# Side-chain replacements in a minibinder for a PemK-like protein

The target is a PemK-like protein from Halobacteria.

Target sequence: MTWYFQGSLVFADVPTGAHTNPRPVVVISDAERPYLEEEATVVCLGTKADDRYGHSTPVLPNDVITNAHLKKTTYVLPWAIYTIPLSSIDDTLPQGRLTDEGMELIADAVDDMIRP

Starting binder sequence: MEGLSWREKLAEVFRRFERLTEEVPRPTPPGFETFYQFILEWDEAAGGYIVVAIKRIVLPRKPR

Computed backbone of the complex, before any changes:
């Protein structure tokens, strides 16, 4: 059974809109949660800067991604948080990991938008 | 010292709602996939968005 570390970058069929294409996502769930081998909680990435919620969509640069390379300028979408089944992950598409710097960027974007 | 680590920031944001995800029904019909979307609403007292619900979305599994 395959599971994904916190900070994994994968492509998945997330139901975010009218069209369903695999999109890059970052795993934010940790290894201590139940159902680790069945699902993961992710933050979606996008190729357009978006001010929909009045919050910044920071760039996720390739220099904080290992083992994968995103061809287009890619932004963190901190409102787009889903728990997804691992079967929705397309393992024919590139997979990588974020550095600690990359995960700081993810966590800061989410923390800035979503109050506890 | 410096503020929270990225792990601590994420854990703090998700603590209550991750628990709710653990408590939702898991059975998914064969050939289907279940997603859970965190639903945000603006909260004046918090001065920002908060997670107010988890939406369960059941869709046919796409071929790979």
């Amino acid at each position: 059974m395959t599971w994904y570390f916190q900070g994994s970058l994968v492509f998945a069929d997330v139901p975010t809109g009218a069209h369903t294409n695999p999109r890059p996502v970052v795993v934010i769930s940790d290894a201590e949660r139940p159902y680790l081998e069945e699902e993961a909680t992710v933050v979606c990435l996008g190729t357009k800067a978006d001010d929909r919620y009045g919050h910044s969509t920071p760039v996720l640069p390739n220099d904080v991604i290992t083992n994968a390379h995103l061809k287009k300028t890619t932004y963190v979408l901190p409102w787009a948080i889903y728990t997804i089944p691992l079967s929705s992950i397309d393992d024919t598409l590139p997979q990588g990991r974020l550095t600690d710097e990359g995960m700081e960027l993810i966590a800061d974007a989410v923390d800035d938008m979503i109050r506890p | 010292m410096e503020g929270l680590s990225w792990r601590e920031k994420l854990a703090e944001v998700f603590r209550r709602f991750e628990r709710l995800t653990e408590e939702v029904p898991r059975p998914t019909p064969p050939g289907f996939e279940t997603f859970y979307q965190f639903i945000l609403e603006w909260d004046e007292a918090a001065g920002g968005y908060i997670v107010v619900a988890i939406k369960r979305i059941v869709l046919p599994r796409k071929p790979r």

All structures and changes in binding described here are predictions, not measurements.

## E18M

E18, in the binder's helix, forms a salt bridge with target R33. The E18M mutant is predicted to bind about as tightly as the starting design, so E18 stays. Methionine lies against target R33 and P34, and this nonpolar contact may make up for the lost charge pair.

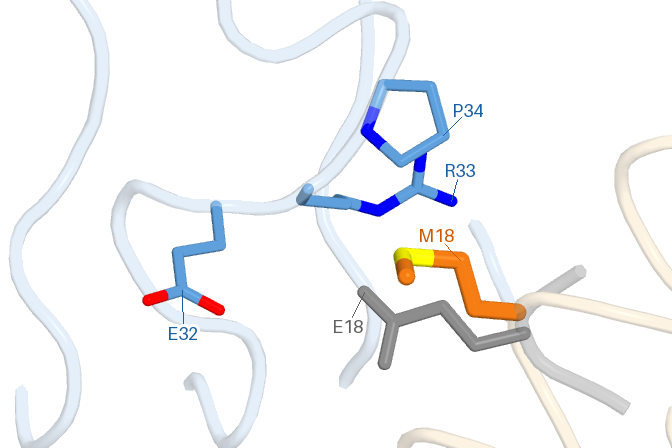
E18M, with the old side chain in gray, the new one in orange and target E32, R33 and P34 in blue. In every panel, a dashed line is a polar contact in that particular model; a bond that most other predictions lack is treated as absent in the text.

## A46Q

A46, in a binder loop, rests against target R115. Mutant A46Q shows essentially no change in predicted affinity and is not kept. Glutamine meets the same arginine without adding a hydrogen bond, so its amide appears to go unused.

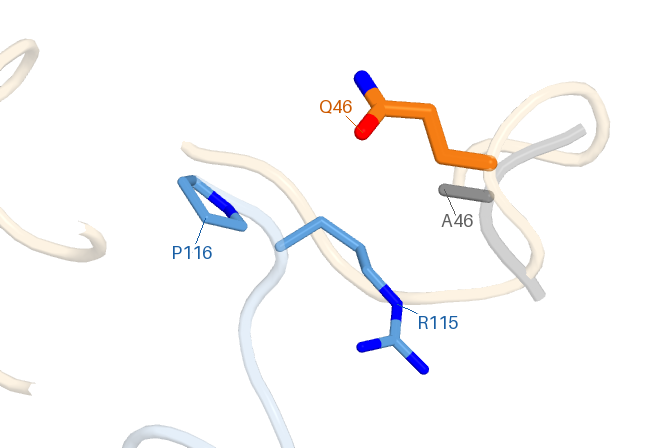
A46Q beside target R115 and P116.

## V51R

V51, on the binder's second strand, only grazes target I114. The V51R form is expected to grip the target less tightly and is dropped. Arginine finds no lasting partner, binder A46 parts from target R115, and binder Y49 loses both its contact with target H55 and its backbone hydrogen bond to R115. A long, charged side chain near a hydrophobic patch probably unsettles this edge of the interface.

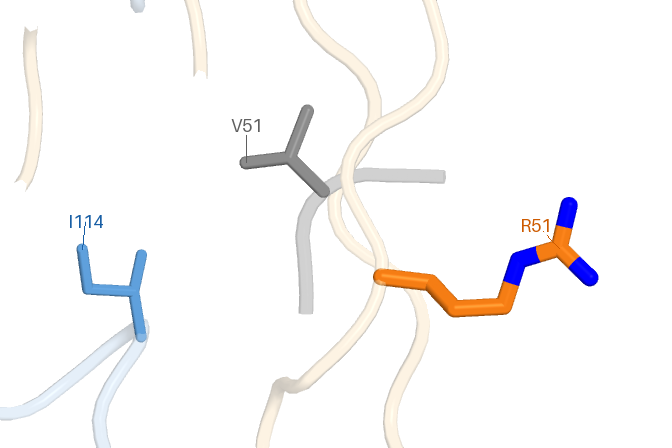
V51R beside target I114.

## P25R

P25, in the loop after the binder's helix, has no stable contact with the target. The P25R complex is predicted to be tighter, making this the best design so far. R25 lies against target Y35 and forms a salt bridge with target E39, taking both roles from binder R26. Position 25 may present an arginine to this aromatic and acidic pair with better geometry.

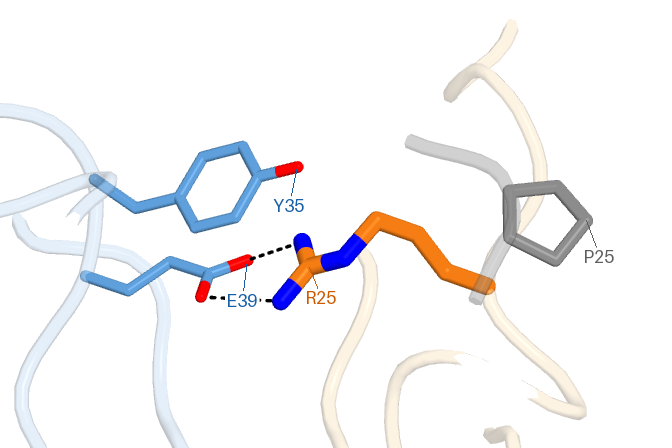
P25R with target Y35 and E39.

## Y49F

Y49, on the binder's second strand, touches target Y53, H55 and M113, and pairs its backbone with target M113 and R115. Computed affinity is about the same for Y49F, so tyrosine stays. Phenylalanine preserves the backbone bonds and exchanges target H55 for W79, suggesting that the hydroxyl is dispensable.

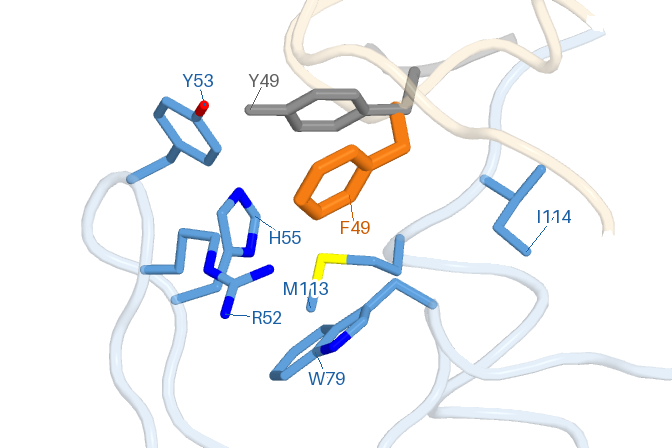
Y49F among target Y53, H55, W79 and M113.

## W6K+E12L+F14L

In the binder's helix, W6 touches target Q6, M103 and E104 and hydrogen-bonds to D100. Binder E12 brushes target P116, while binder F14 meets target I28, S29 and T41. This form is predicted to grip more tightly than the best design so far, and all three replacements are carried forward.

K6 forms a salt bridge with target D108 and touches A107 and D111, while binder K9 gives up A107 and D108. L12 settles against target P116, and L14 retains target I28 and T41. Binder R7 now engages target D100, M103 and E104. Positive charge plausibly suits this acidic target helix, as leucine suits the nonpolar proline, but no single replacement can be credited.

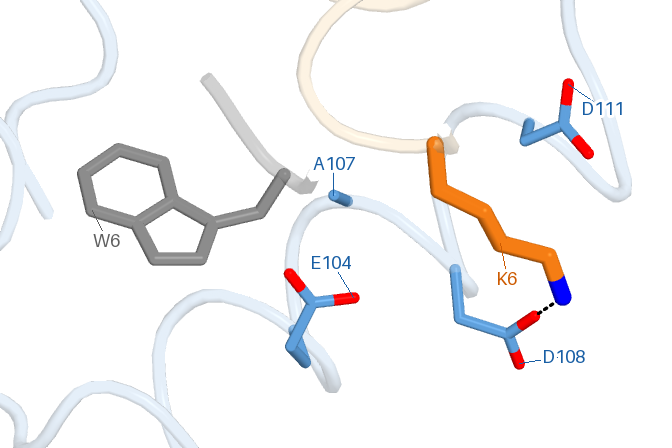
W6K, with the old binder overlaid on the new pose, beside target E104, A107, D108 and D111.

## Y36T

Y36, on the binder's first strand, lies against target T83 and shares a backbone hydrogen bond with it. The modelled Y36T complex is about as tight as that of the best design so far, and Y36 remains. Threonine loses the packing but holds the backbone bond, which may be what matters here.

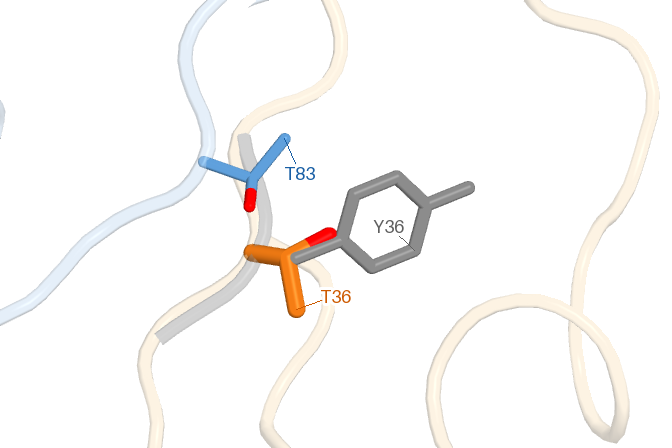
Y36T beside target T83.

## F17Q+E18K+R25V

In the binder's helix, F17 contacts target T41, Y82 and T83, and E18 touches target R33 near the like-charged D30. Binder loop residue R25 engages target Y35 and E39. The mutant shows a loss in predicted affinity and is discarded. Q17 offers only a hydrogen bond to target T83, while K18 and V25 have no persistent partners. Losing R25 probably contributes, given its earlier benefit, though the other replacements may also cost something.

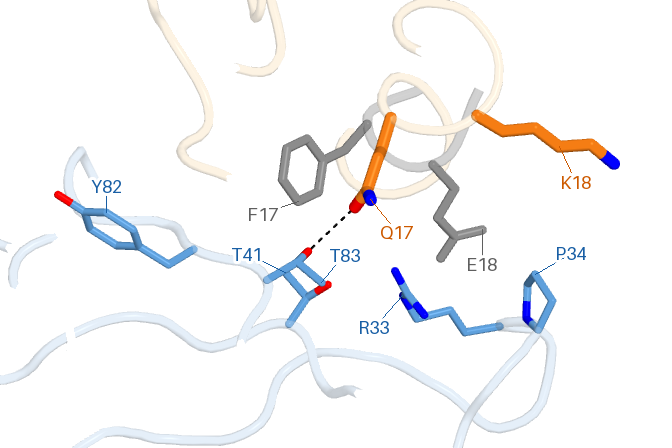
F17Q and E18K with target R33, P34, T41, Y82 and T83.

## K9L+L40Y+A46T

Binder K9, in the helix, pairs with target D111. Binder L40, on the first strand, touches target W79 and I114, and the loop's A46 meets target R115. This form is expected to hold the target about as tightly as the best design so far and is not adopted. L9 loses the salt bridge, Y40 adds contact with target M113, and T46 hydrogen-bonds to target R115 through its backbone. The gains and losses may cancel.

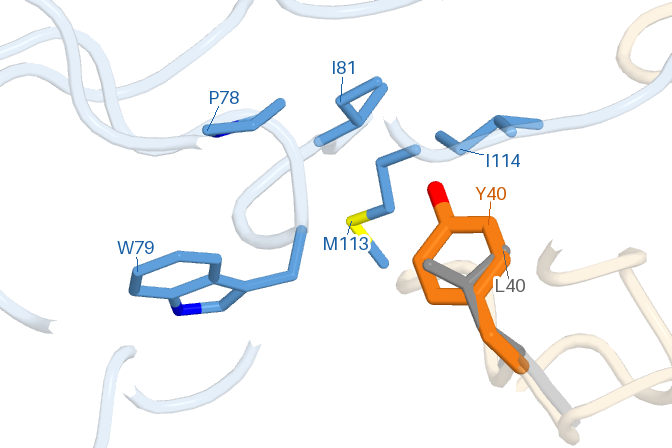
L40Y among target W79, I81, M113 and I114.

## Q37E

Q37, on the binder's first strand, lies against target Y82 and hydrogen-bonds to it. The Q37E mutant is predicted to bind much like the best design so far, which stands. Glutamate makes the same contacts, so either an amide or a carboxylate seems able to partner this tyrosine.

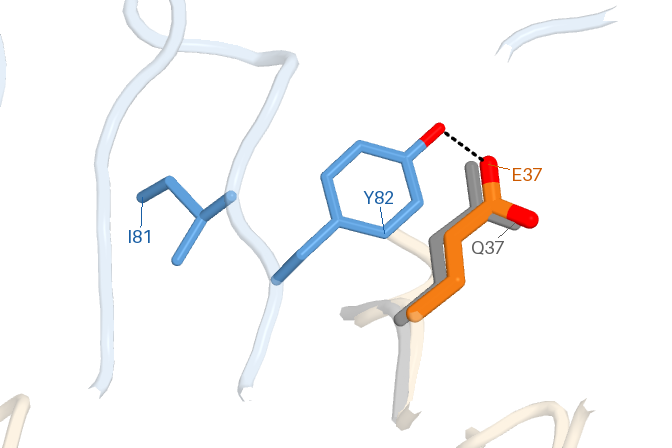
Q37E beside target I81 and Y82.

## E18A+W42F+I50V

The binder's helical E18 touches target R33, while its strand residues W42 and I50 only skim target H55 and R115, respectively. Computed affinity hardly changes, and the mutant is set aside. A18 and V50 make only glancing contacts, and F42 has no stable one. These side chains probably contribute little to the interface.

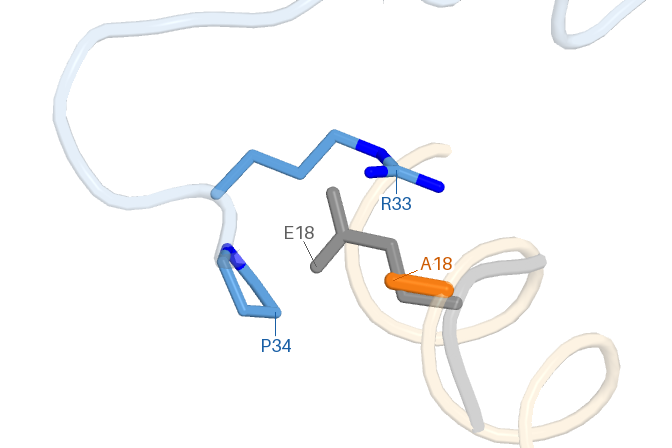
E18A beside target R33 and P34.

## K9I

K9, in the binder's helix, forms a salt bridge with target D111. The K9I form has about the same modelled grip and is not kept. Isoleucine touches D111 without pairing charges. As with the mutant containing K9L, this suggests that the bridge is expendable.

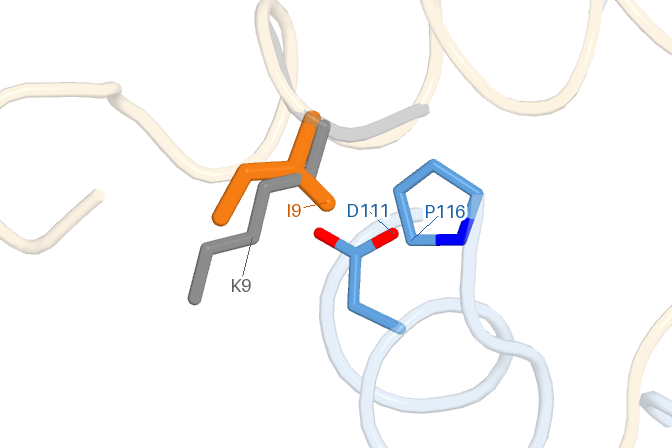
K9I beside target D111 and P116.

## F38A

F38, on the binder's first strand, rests against target I81 and shares a backbone hydrogen bond with it. The F38A mutant is predicted to bind more tightly and becomes the best design so far. Alanine keeps both interactions, so the contacts do not explain the gain. One possibility is that a small side chain lets the paired strands fit with less strain.

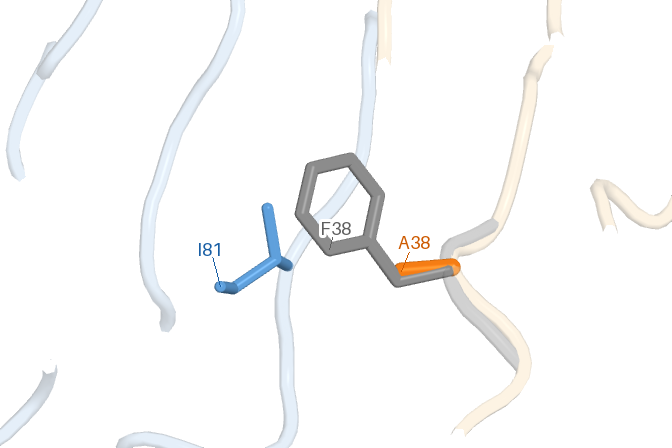
F38A beside target I81.

## A38M+Y49E+R64T

On the binder's strands, A38 pairs with target I81, and Y49 touches target Y53 and M113 while bonding to the backbone of M113 and R115. The binder's terminal R64 forms salt bridges with target D13 and D90. Predicted affinity falls, and the replacements are dropped.

M38 reaches target I114, E49 loses the backbone bond to target R115, and T64 disengages. Binder K6 also loses target A107 and D111. Renewed bulk at position 38 or weaker strand pairing at 49 could be responsible, but the effects cannot be separated.

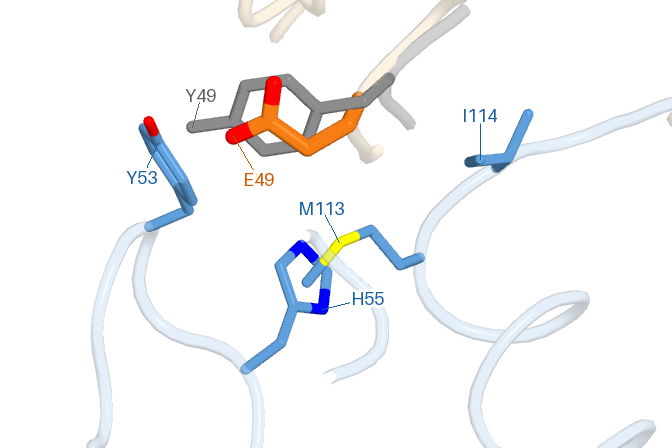
Y49E among target Y53, H55, M113 and I114.

## V13I+E22P+E33A

In the binder's helix, V13 touches target I114 and P116, and E22 grazes target Y35. Binder E33, on the first strand, meets target P85 and hydrogen-bonds to S87 and S88. This form is expected to grip about as tightly as the best design so far and is not retained. I13 adds target R115, P22 has no lasting contact, and A33 loses the hydrogen bonds. Those bonds may be worth little, or the extra packing may offset them.

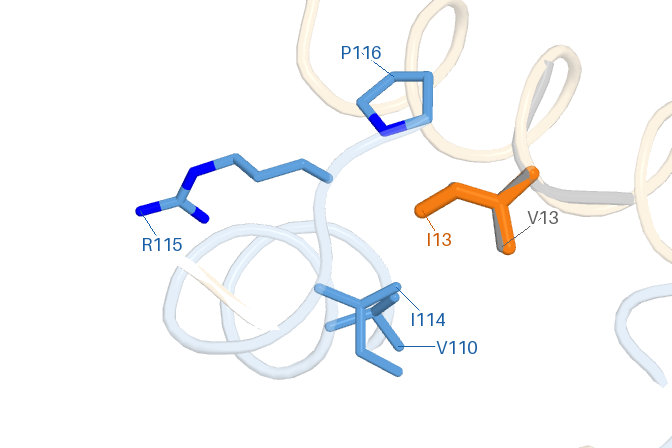
V13I among target V110, I114, R115 and P116.

## K62N

K62, in the binder's tail, forms a salt bridge with target D13. The K62N complex is computed to be about as tight as that of the best design so far, so lysine stays. Asparagine hydrogen-bonds to the same aspartate, apparently an adequate substitute.

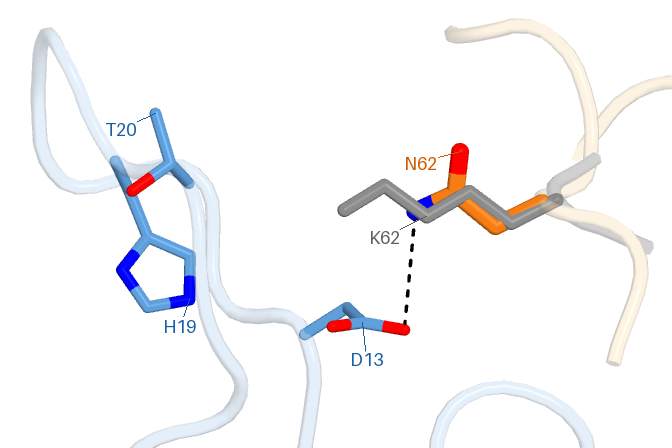
K62N with target D13, H19 and T20.

## R15K+A46K+R64K

The binder's helical R15 pairs with target D30, its loop residue A46 touches target R115, and its terminal R64 pairs with target D13 and D90. The mutant shows no clear change in predicted affinity and is not adopted. K15 and K64 lose their partners, while K46 hydrogen-bonds to target R115 and P116, and binder E18 gains a salt bridge with target R33. Either the new bonds compensate or the two binder arginines matter little.

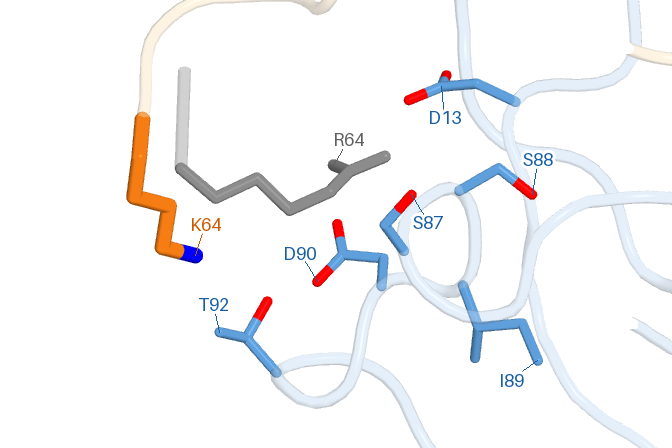
R64K with target D13, S88 and D90.

## W6K+E12L+F14L+P25R+F38A

The best design overall carries these five replacements. It is predicted to bind far more tightly than the starting design, and its interface is modelled with confidence.

Final binder sequence: MEGLSKREKLALVLRRFERLTEEVRRPTPPGFETFYQAILEWDEAAGGYIVVAIKRIVLPRKPR

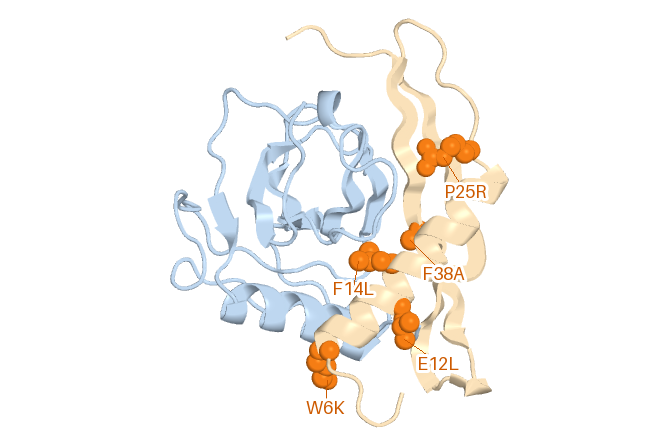
The final complex, with the target in pale blue, the binder in pale orange and side chains that differ from the start as orange spheres.

The predictions favor a binder that pairs backbones with the target at two sites: binder positions 36 and 38 with target T83 and I81, and binder position 49 with target M113 and R115. Alanine is preferred to phenylalanine at 38, while tyrosine and phenylalanine both serve at 49. Nonpolar binder residues at 10, 13, 14, 17, 35 and 40 cover the surrounding surface, although none is tested alone.

The predictions also favor arginine at binder position 25, facing target Y35 and E39. Lysine at binder position 6, facing target D108 and D111, is favored in combination with leucines at 12 and 14. Binder positions 9, 18, 37, 46 and 62 tolerate the alternatives tried. The changes to avoid are arginine at 51, stripping the contacts of 17, 18 and 25 together, and probably any replacement that loosens the backbone pairing between binder position 49 and target R115.